# Redesigning a minibinder for a Clostridium immunity protein

The surface covered by this binder is mostly helical, with acidic side chains at one end, aliphatic ones in the middle and aromatic ones at the other end. It belongs to an Immunity protein 30 domain-containing protein from Clostridium.

Target sequence: MQNNVDKLFIRLAKLFRTIEESGLTNVKLIEEKDIIDEFYNKSVSMVLRGKIPEHIDLILSFELTRAIRDNFDDEVIQCLILVKKLIEPIRNLKYDNIIEFAKVWASTEVYHEINDEILQKYVQRDFERGD

Starting minibinder, 68 residues: SKKLLTPEEFKALKRKVIVKLAEDGSPGDPEKGIKTGRNFIKLLKKYKNPEIKELIAWLEDVIRRLQN

In silico complex, binder last:
Amino acid sequence: MQNNVDKLFIRLAKLFRTIEESGLTNVKLIEEKDIIDEFYNKSVSMVLRGKIPEHIDLILSFELTRAIRDNFDDEVIQCLILVKKLIEPIRNLKYDNIIEFAKVWASTEVYHEINDEILQKYVQRDFERGD
Amino acid sequence: SKKLLTPEEFKALKRKVIVKLAEDGSPGDPEKGIKTGRNFIKLLKKYKNPEIKELIAWLEDVIRRLQN
């Protein structure tokens, strides 16, 4: 069974792929089953609505502070922090940040899965540009 | 003489460790996260709560990943 951190990184990699291939307008919110899903959807929704980064950061910081005080598992809080740290890089298509964070926080298996997918994409892009 | 935290005190300390390490543990500045992790390991060794070994092992794992 994959832990919540692994599930988050798989989801973030898929979100990144959608934005890069099809643009922000094709991003769909997920079915909410827990607070991690709710925080993810709120974060993504604010990016989709074009909220300015400073407002997004303020809102997520308030919600994170409240969640830290609440009786959630430490792994849940860790996932919320990771969403907050990675939502802006995803908006700006800095997908190597996702890979680098997965190297630190995800399982080795999920890191390699995400890294192999992204590496193949870089090779394809370079080939198409005549490199 | 190591100190023993109450369960509530240990839970609060563990939360602080996890939150701060997640904030500082960015691959773009790995030395910051490594320093944070090492400082927490030093602090945690002052306590004798049974969960300390597991938390230190977790910190050591994150540090190792930041180094690689």
């Amino acid at each position: 069974m994959q832990n919540n951190v692994d599930k988050l990184f798989i989801r973030l990699a898929k979100l990144f792929r959608t934005i890069e291939e099809s643009g922000l307008t094709n991003v769909k919110l997920i079915e909410e089953k827990d607070i991690i899903d709710e925080f993810y959807n709120k974060s993504v929704s604010m990016v989709l609505r074009g909220k300015i980064p400073e407002h997004i950061d303020l809102i997520l910081s308030f919600e994170l502070t409240r969640a830290i005080r609440d009786n959630f598992d430490d792994e849940v809080i860790q996932c919320l922090i990771l969403v907050k740290k990675l939502i802006e890089p995803i908006r700006n298509l800095k997908y190597d940040n996702i890979i680098e964070f997965a190297k630190v926080w995800a399982s080795t298996e999920v890191y390699h899965e995400i890294n192999d997918e992204i590496l193949q994409k870089y090779v394809q892009r370079d080939f198409e540009r005549g490199d | 003489s190591k100190k023993l935290l109450t369960p509530e005190e240990f839970k609060a300390l563990k939360r602080k460790v996890i939150v701060k390490l997640a904030e500082d543990g960015s691959p773009g500045d790995p030395e910051k996260g490594i320093k944070t992790g090492r400082n927490f390991i030093k602090l945690l060794k002052k306590y004798k709560n049974p969960e300390i070994k597991e938390l230190i092992a977790w910190l050591e794992d994150v540090i190792r990943r930041l180094q690689n």

All structures and outcomes here were computed, and none was checked by experiment. Each variant changed the binder and was compared with the parent, the best design up to that point.

## Arginine in place of Leu21, glutamate in place of Arg65

This pair was strongly disfavored by the calculation. In the parent, Leu21 on helix 1 lay against the target's Trp105, while Arg65 on helix 3 hydrogen-bonded to the backbone of the target's Val104 and Ala106. The variant could not be placed reliably, so neither change could be judged separately.

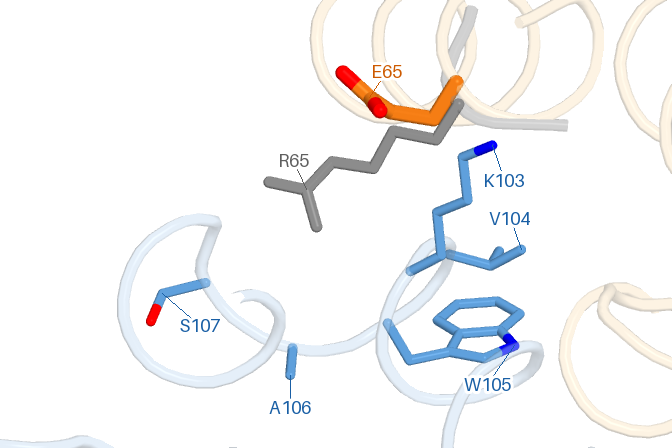
Glutamate in place of Arg65, overlaid on the parent's pose near target Val104 and Ala106, with the old side chain gray, the new one orange and the target blue. Dashes in these pictures mark polar contacts in a single prediction; the description keeps to bonds found in a majority of the models.

## Alanine in place of Pro27

The calculation was indifferent to this loop change. Proline had rested on the target's Glu100 and Phe101. Alanine touched Glu100 and Lys103 and, having the amide hydrogen that proline lacks, formed a backbone hydrogen bond with Glu100. Lost bonds to the target's Lys85 may have offset this, and proline stayed.

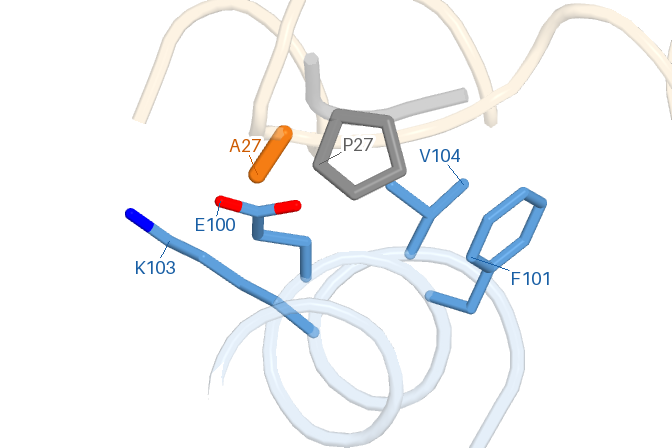
Alanine in place of Pro27, with target Glu100, Phe101, Lys103 and Val104.

## Isoleucine in place of Val62

The variant outperformed the parent in silico. Valine on helix 3 had touched only the target's Trp105, whereas isoleucine also reached Val104. Its extra carbon probably filled out this hydrophobic contact, and the variant became the new parent.

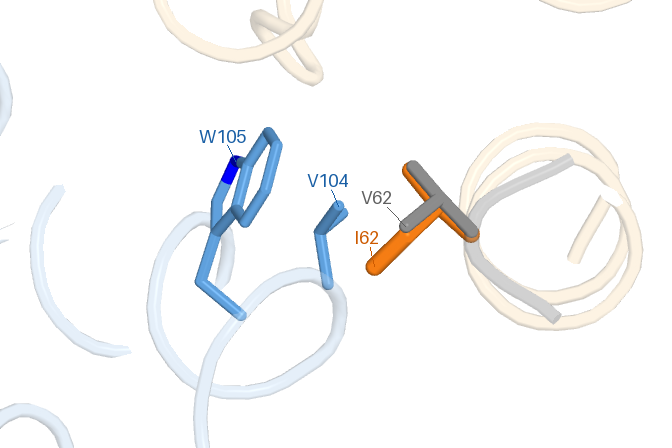
Isoleucine in place of Val62, beside target Val104 and Trp105.

## Glutamate in place of Gly25

This change was predicted to diminish binding sharply. The loop glycine had hydrogen-bonded to the target's Trp105 through its backbone. Glutamate engaged the target's Lys85, Phe101, Val104 and Trp105, but the neighboring binder residue Ser26 lost its contacts. Pressing a charge against a hydrophobic patch, or losing glycine's flexibility, may have cost more than the additions were worth.

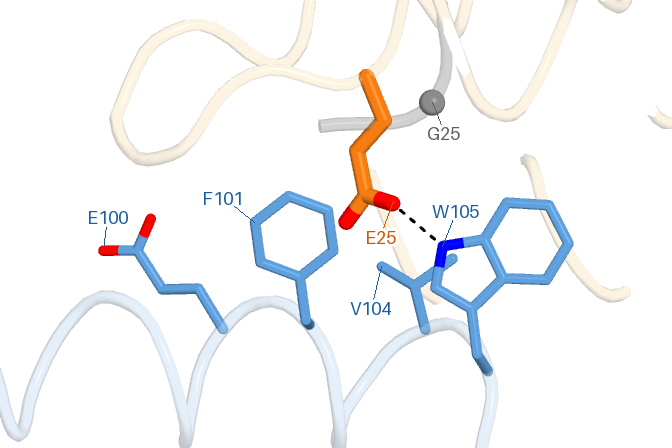
Glutamate in place of Gly25, among target Glu100, Phe101, Val104 and Trp105.

## Leucine in place of Arg15

Leucine underperformed badly in silico. Arg15 on helix 1 had formed a salt bridge with the target's Asp74 and hydrogen bonds to the backbone of Ile68, Asp70 and Phe72. Leucine merely leaned on the target's Ile68 and Ile77, probably a poor substitute for that polar anchor.

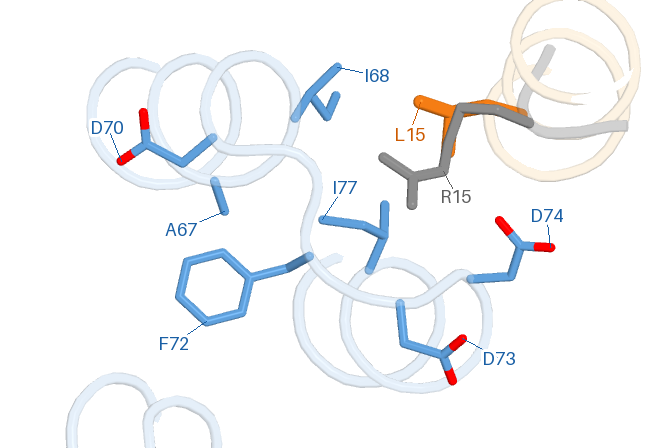
Leucine in place of Arg15, near target Ile68, Asp70, Phe72, Asp74 and Ile77.

## Arginine in place of Lys14, phenylalanine in place of Gly28

Together, these changes were predicted to boost binding. Lys14 on helix 1 had only grazed the target's Asp74, but arginine formed salt bridges with Asp74 and Glu75. In the loop, where glycine had made no lasting contact, phenylalanine settled against the target's Asn97, Glu100 and Phe101. Better charge pairing and added aromatic packing could each have helped, and both changes were carried forward.

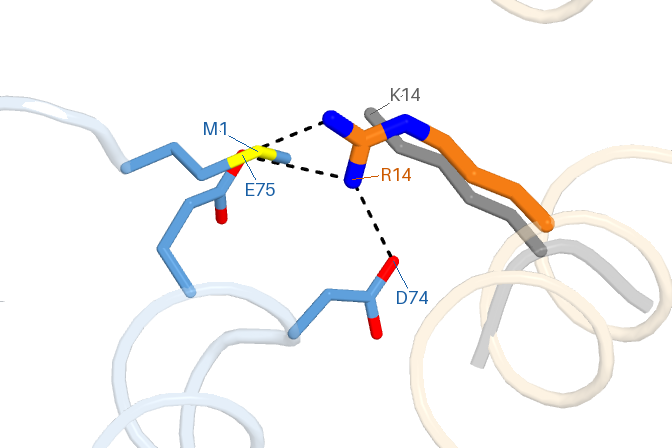
Arginine in place of Lys14, with target Met1, Asp74 and Glu75.

## Aspartate in place of Glu23

The calculation disfavored the shorter acid. Both residues hydrogen-bonded to the target's Lys85 through their helix 1 backbone, but only glutamate lay against Ile81. Binder residues Ala22 and Gly25 also lost their bonds to Lys85. With the charge unchanged, reach or helix propensity was the likelier cause.

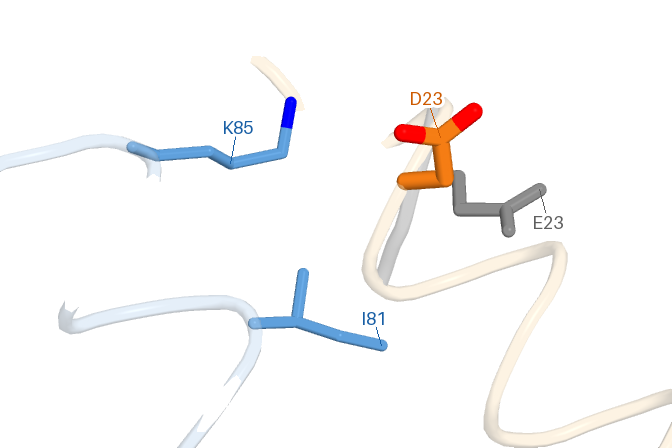
Aspartate in place of Glu23, near target Ile81 and Lys85.

## Glutamine in place of Leu21, glutamate in place of Arg65

In silico, this variant fell far below the parent. Glutamine hardly reached the target's Trp105, where leucine had packed. Glutamate still touched the target's Val104 but lost arginine's hydrogen bonds, as expected of a carboxylate that cannot donate them to backbone carbonyls. Either loss could have contributed.

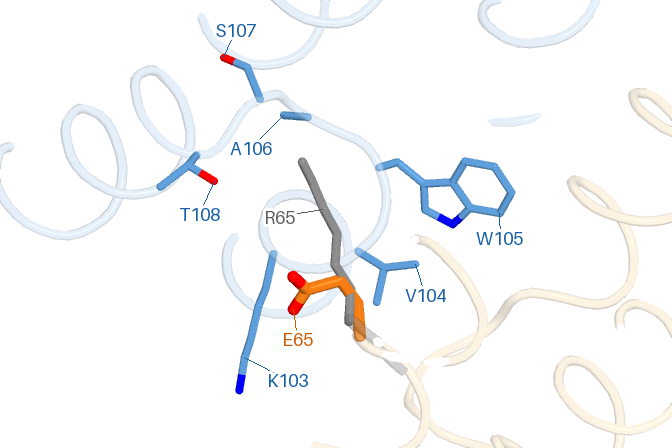
Glutamate in place of Arg65, beside the target stretch from Lys103 to Thr108.

## Methionine in place of Arg65

On its own, this change was predicted to diminish binding. Methionine kept the packing against the target's Val104 but made no hydrogen bonds to Val104 or Ala106. That suggested arginine's polar tip mattered, beyond its long stem.

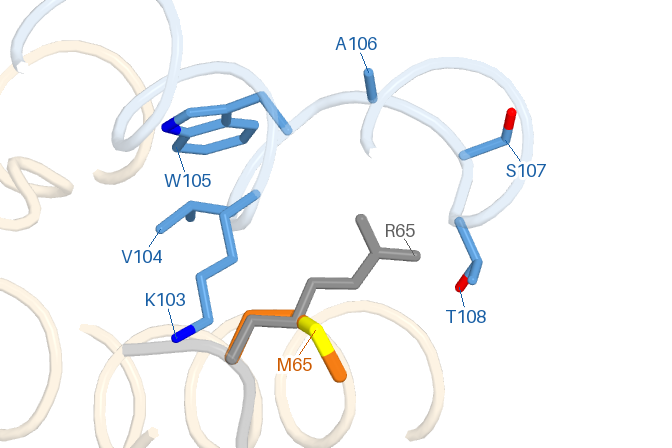
Methionine in place of Arg65, near target Val104, Trp105 and Ala106.

## Lysine in place of Arg14, methionine in place of Ala22

This variant ran about level with the parent in silico and was not kept. Lysine gave up the salt bridges to the target's Asp74 and Glu75. Methionine on helix 1 extended alanine's contact with the target's Ile81 to Gln78, Leu82 and Trp105, while keeping the backbone bond to Lys85. A loss and a gain may have canceled, though neither change was tested alone.

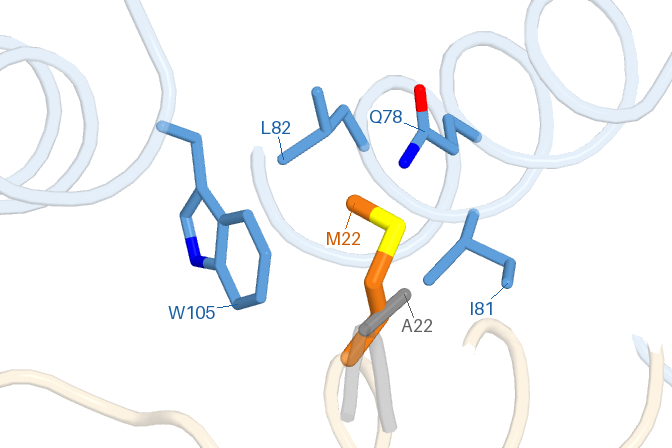
Methionine in place of Ala22, among target Gln78, Ile81, Leu82 and Trp105.

## Leucine in place of Val19

Predicted binding was essentially unchanged. Valine on helix 1 had touched the target's Ile81, and leucine added Ile68 and Ile77. The contacts did not explain why this brought no benefit, and valine remained.

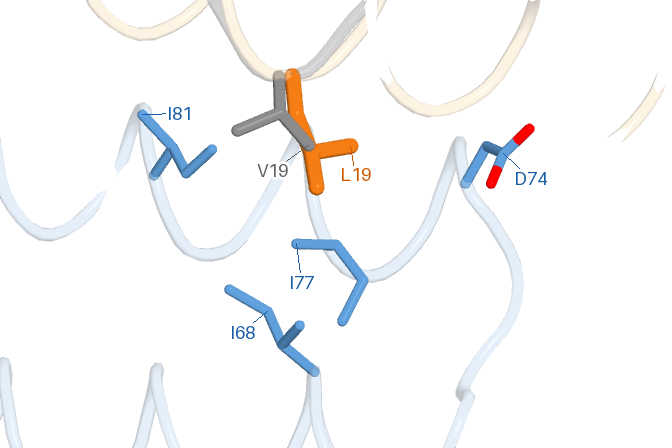
Leucine in place of Val19, with target Ile68, Asp74, Ile77 and Ile81.

## Valine in place of Arg65

The calculation heavily disfavored valine. It touched the target's Lys103 and Val104 but, like methionine, lacked arginine's hydrogen bonds. The binder's Asn68 also lost its backbone bond to the target's Lys103. A short, branched residue may have unsettled the end of helix 3, which would fit the larger penalty.

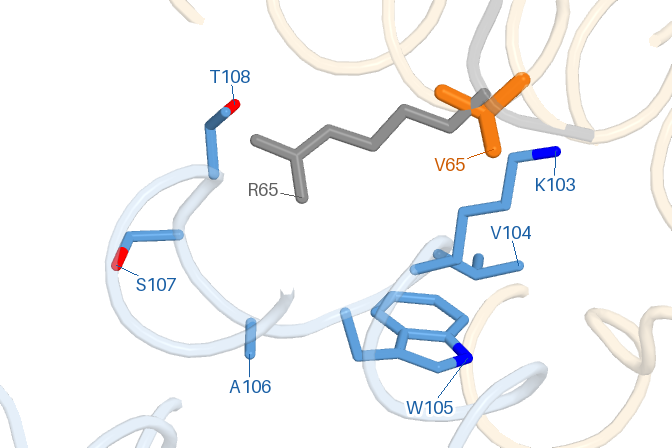
Valine in place of Arg65, alongside target Lys103, Val104 and Ala106.

## Lysine in place of both Arg14 and Arg15

The double lysine variant underperformed in silico. Lys14 only brushed the target's Asp74 and lost the bridge to Glu75. Lys15 kept the salt bridge to Asp74 and the bond to the target's Phe72 backbone, but no longer packed against Asp74. Positive charge alone apparently did not replace the broader tips of the arginine pair.

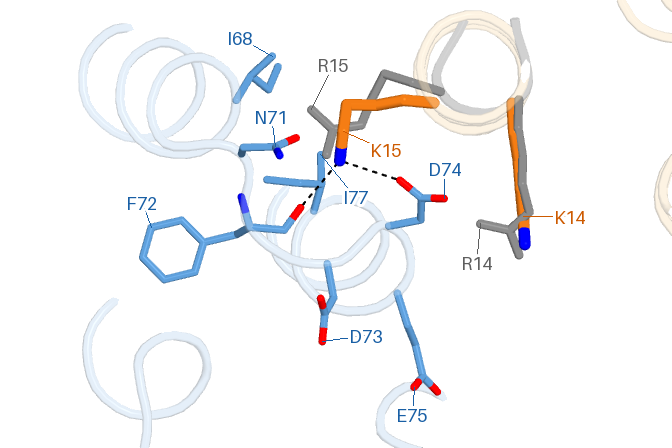
Lysine in place of Arg14 and Arg15, near target Phe72, Asp74 and Glu75.

## Tyrosine in place of Leu21, phenylalanine in place of Arg65

A steep drop in binding was predicted for this pair. The changes removed leucine from the target's Trp105 and arginine from the backbone beside it, and no dependable binding arrangement emerged. The rings may have been too bulky, but there were no reliable contacts to confirm that.

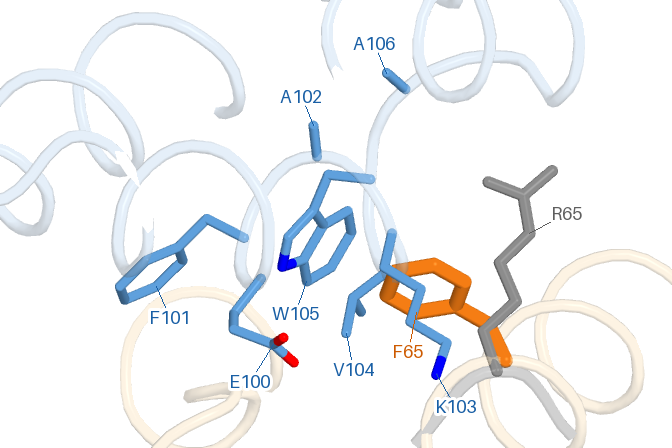
Phenylalanine in place of Arg65, overlaid on the parent's pose beside target Glu100 through Ala106.

## Leucine in place of Arg14

This single change was strongly disfavored by the calculation. Leucine scarcely met the target's Asp74 and could form neither of arginine's salt bridges. With Phe28 still present, the result suggested that binder position 14 mattered in its own right, probably by complementing the acidic patch.

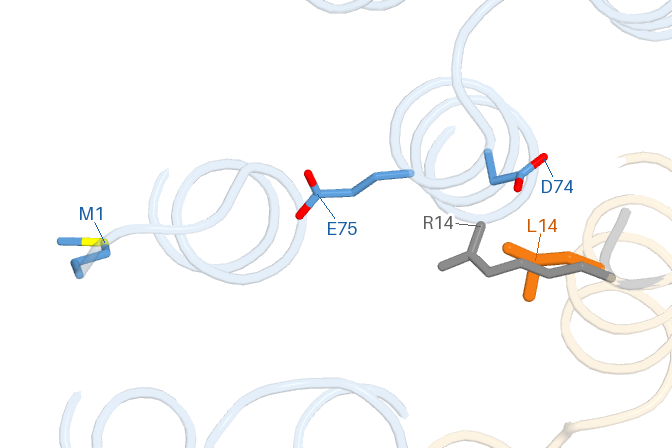
Leucine in place of Arg14, near target Met1, Asp74 and Glu75.

## Leucine in place of both Ile18 and Ala22

The variant trailed the parent in silico. On helix 1, Leu18 kept isoleucine's contacts with the target's Asp74 and Gln78 but lost Met1. Leu22 added the target's Gln78, Leu82 and Trp105 but lost the backbone bond to Lys85. The binder's Arg14 also let go of the target's Glu75, so the new packing may have shifted the helix.

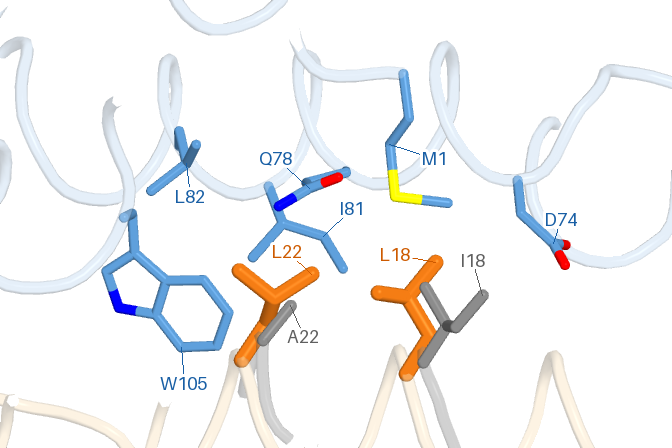
Leucine in place of Ile18 and Ala22, with target Met1, Asp74, Gln78, Ile81, Leu82 and Trp105.

## What this target wants from a binder

The best design carried arginine in place of Lys14, phenylalanine in place of Gly28 and isoleucine in place of Val62. It far outperformed the starting binder in silico, with a confidently predicted interface.

Final sequence: SKKLLTPEEFKALRRKVIVKLAEDGSPFDPEKGIKTGRNFIKLLKKYKNPEIKELIAWLEDIIRRLQN

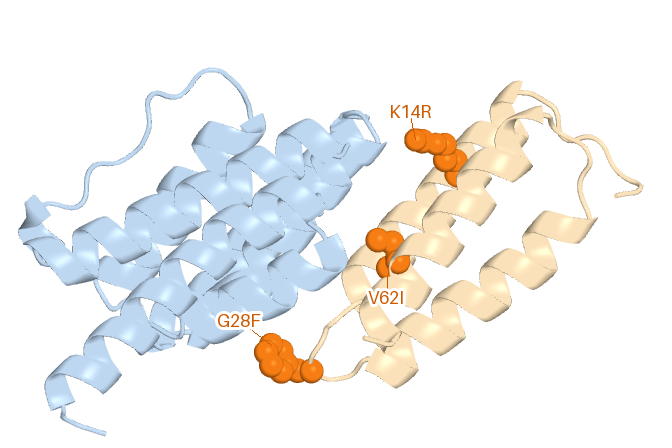
The final complex, with the target pale blue, the binder pale orange and the side chains changed from the start as orange spheres.

The predictions favored a hydrophobic core with arginines at either end. Binder Arg14 and Arg15 met the target's acidic patch at Asp74 and Glu75, while binder Arg65 bonded to the backbone of the target's Val104 and Ala106. Between them, the binder's Leu21, Trp58 and Ile62 surrounded the target's Trp105, though Leu21 was never changed alone. In the binder's loop, the calculation preferred glycine to glutamate at position 25 and accommodated phenylalanine at 28, against the target's Phe101. Position 23 did better with glutamate than aspartate, while 19 tolerated leucine and 27 tolerated alanine.

The predictions argued against hydrophobic replacements for any of those arginines, against exchanging the helix 1 pair for lysines, and against changing Leu21 and Arg65 together. They also gave little reason to add bulk for its own sake, since larger side chains at binder positions 19, 22 and 25 touched more of the target without yielding a better variant.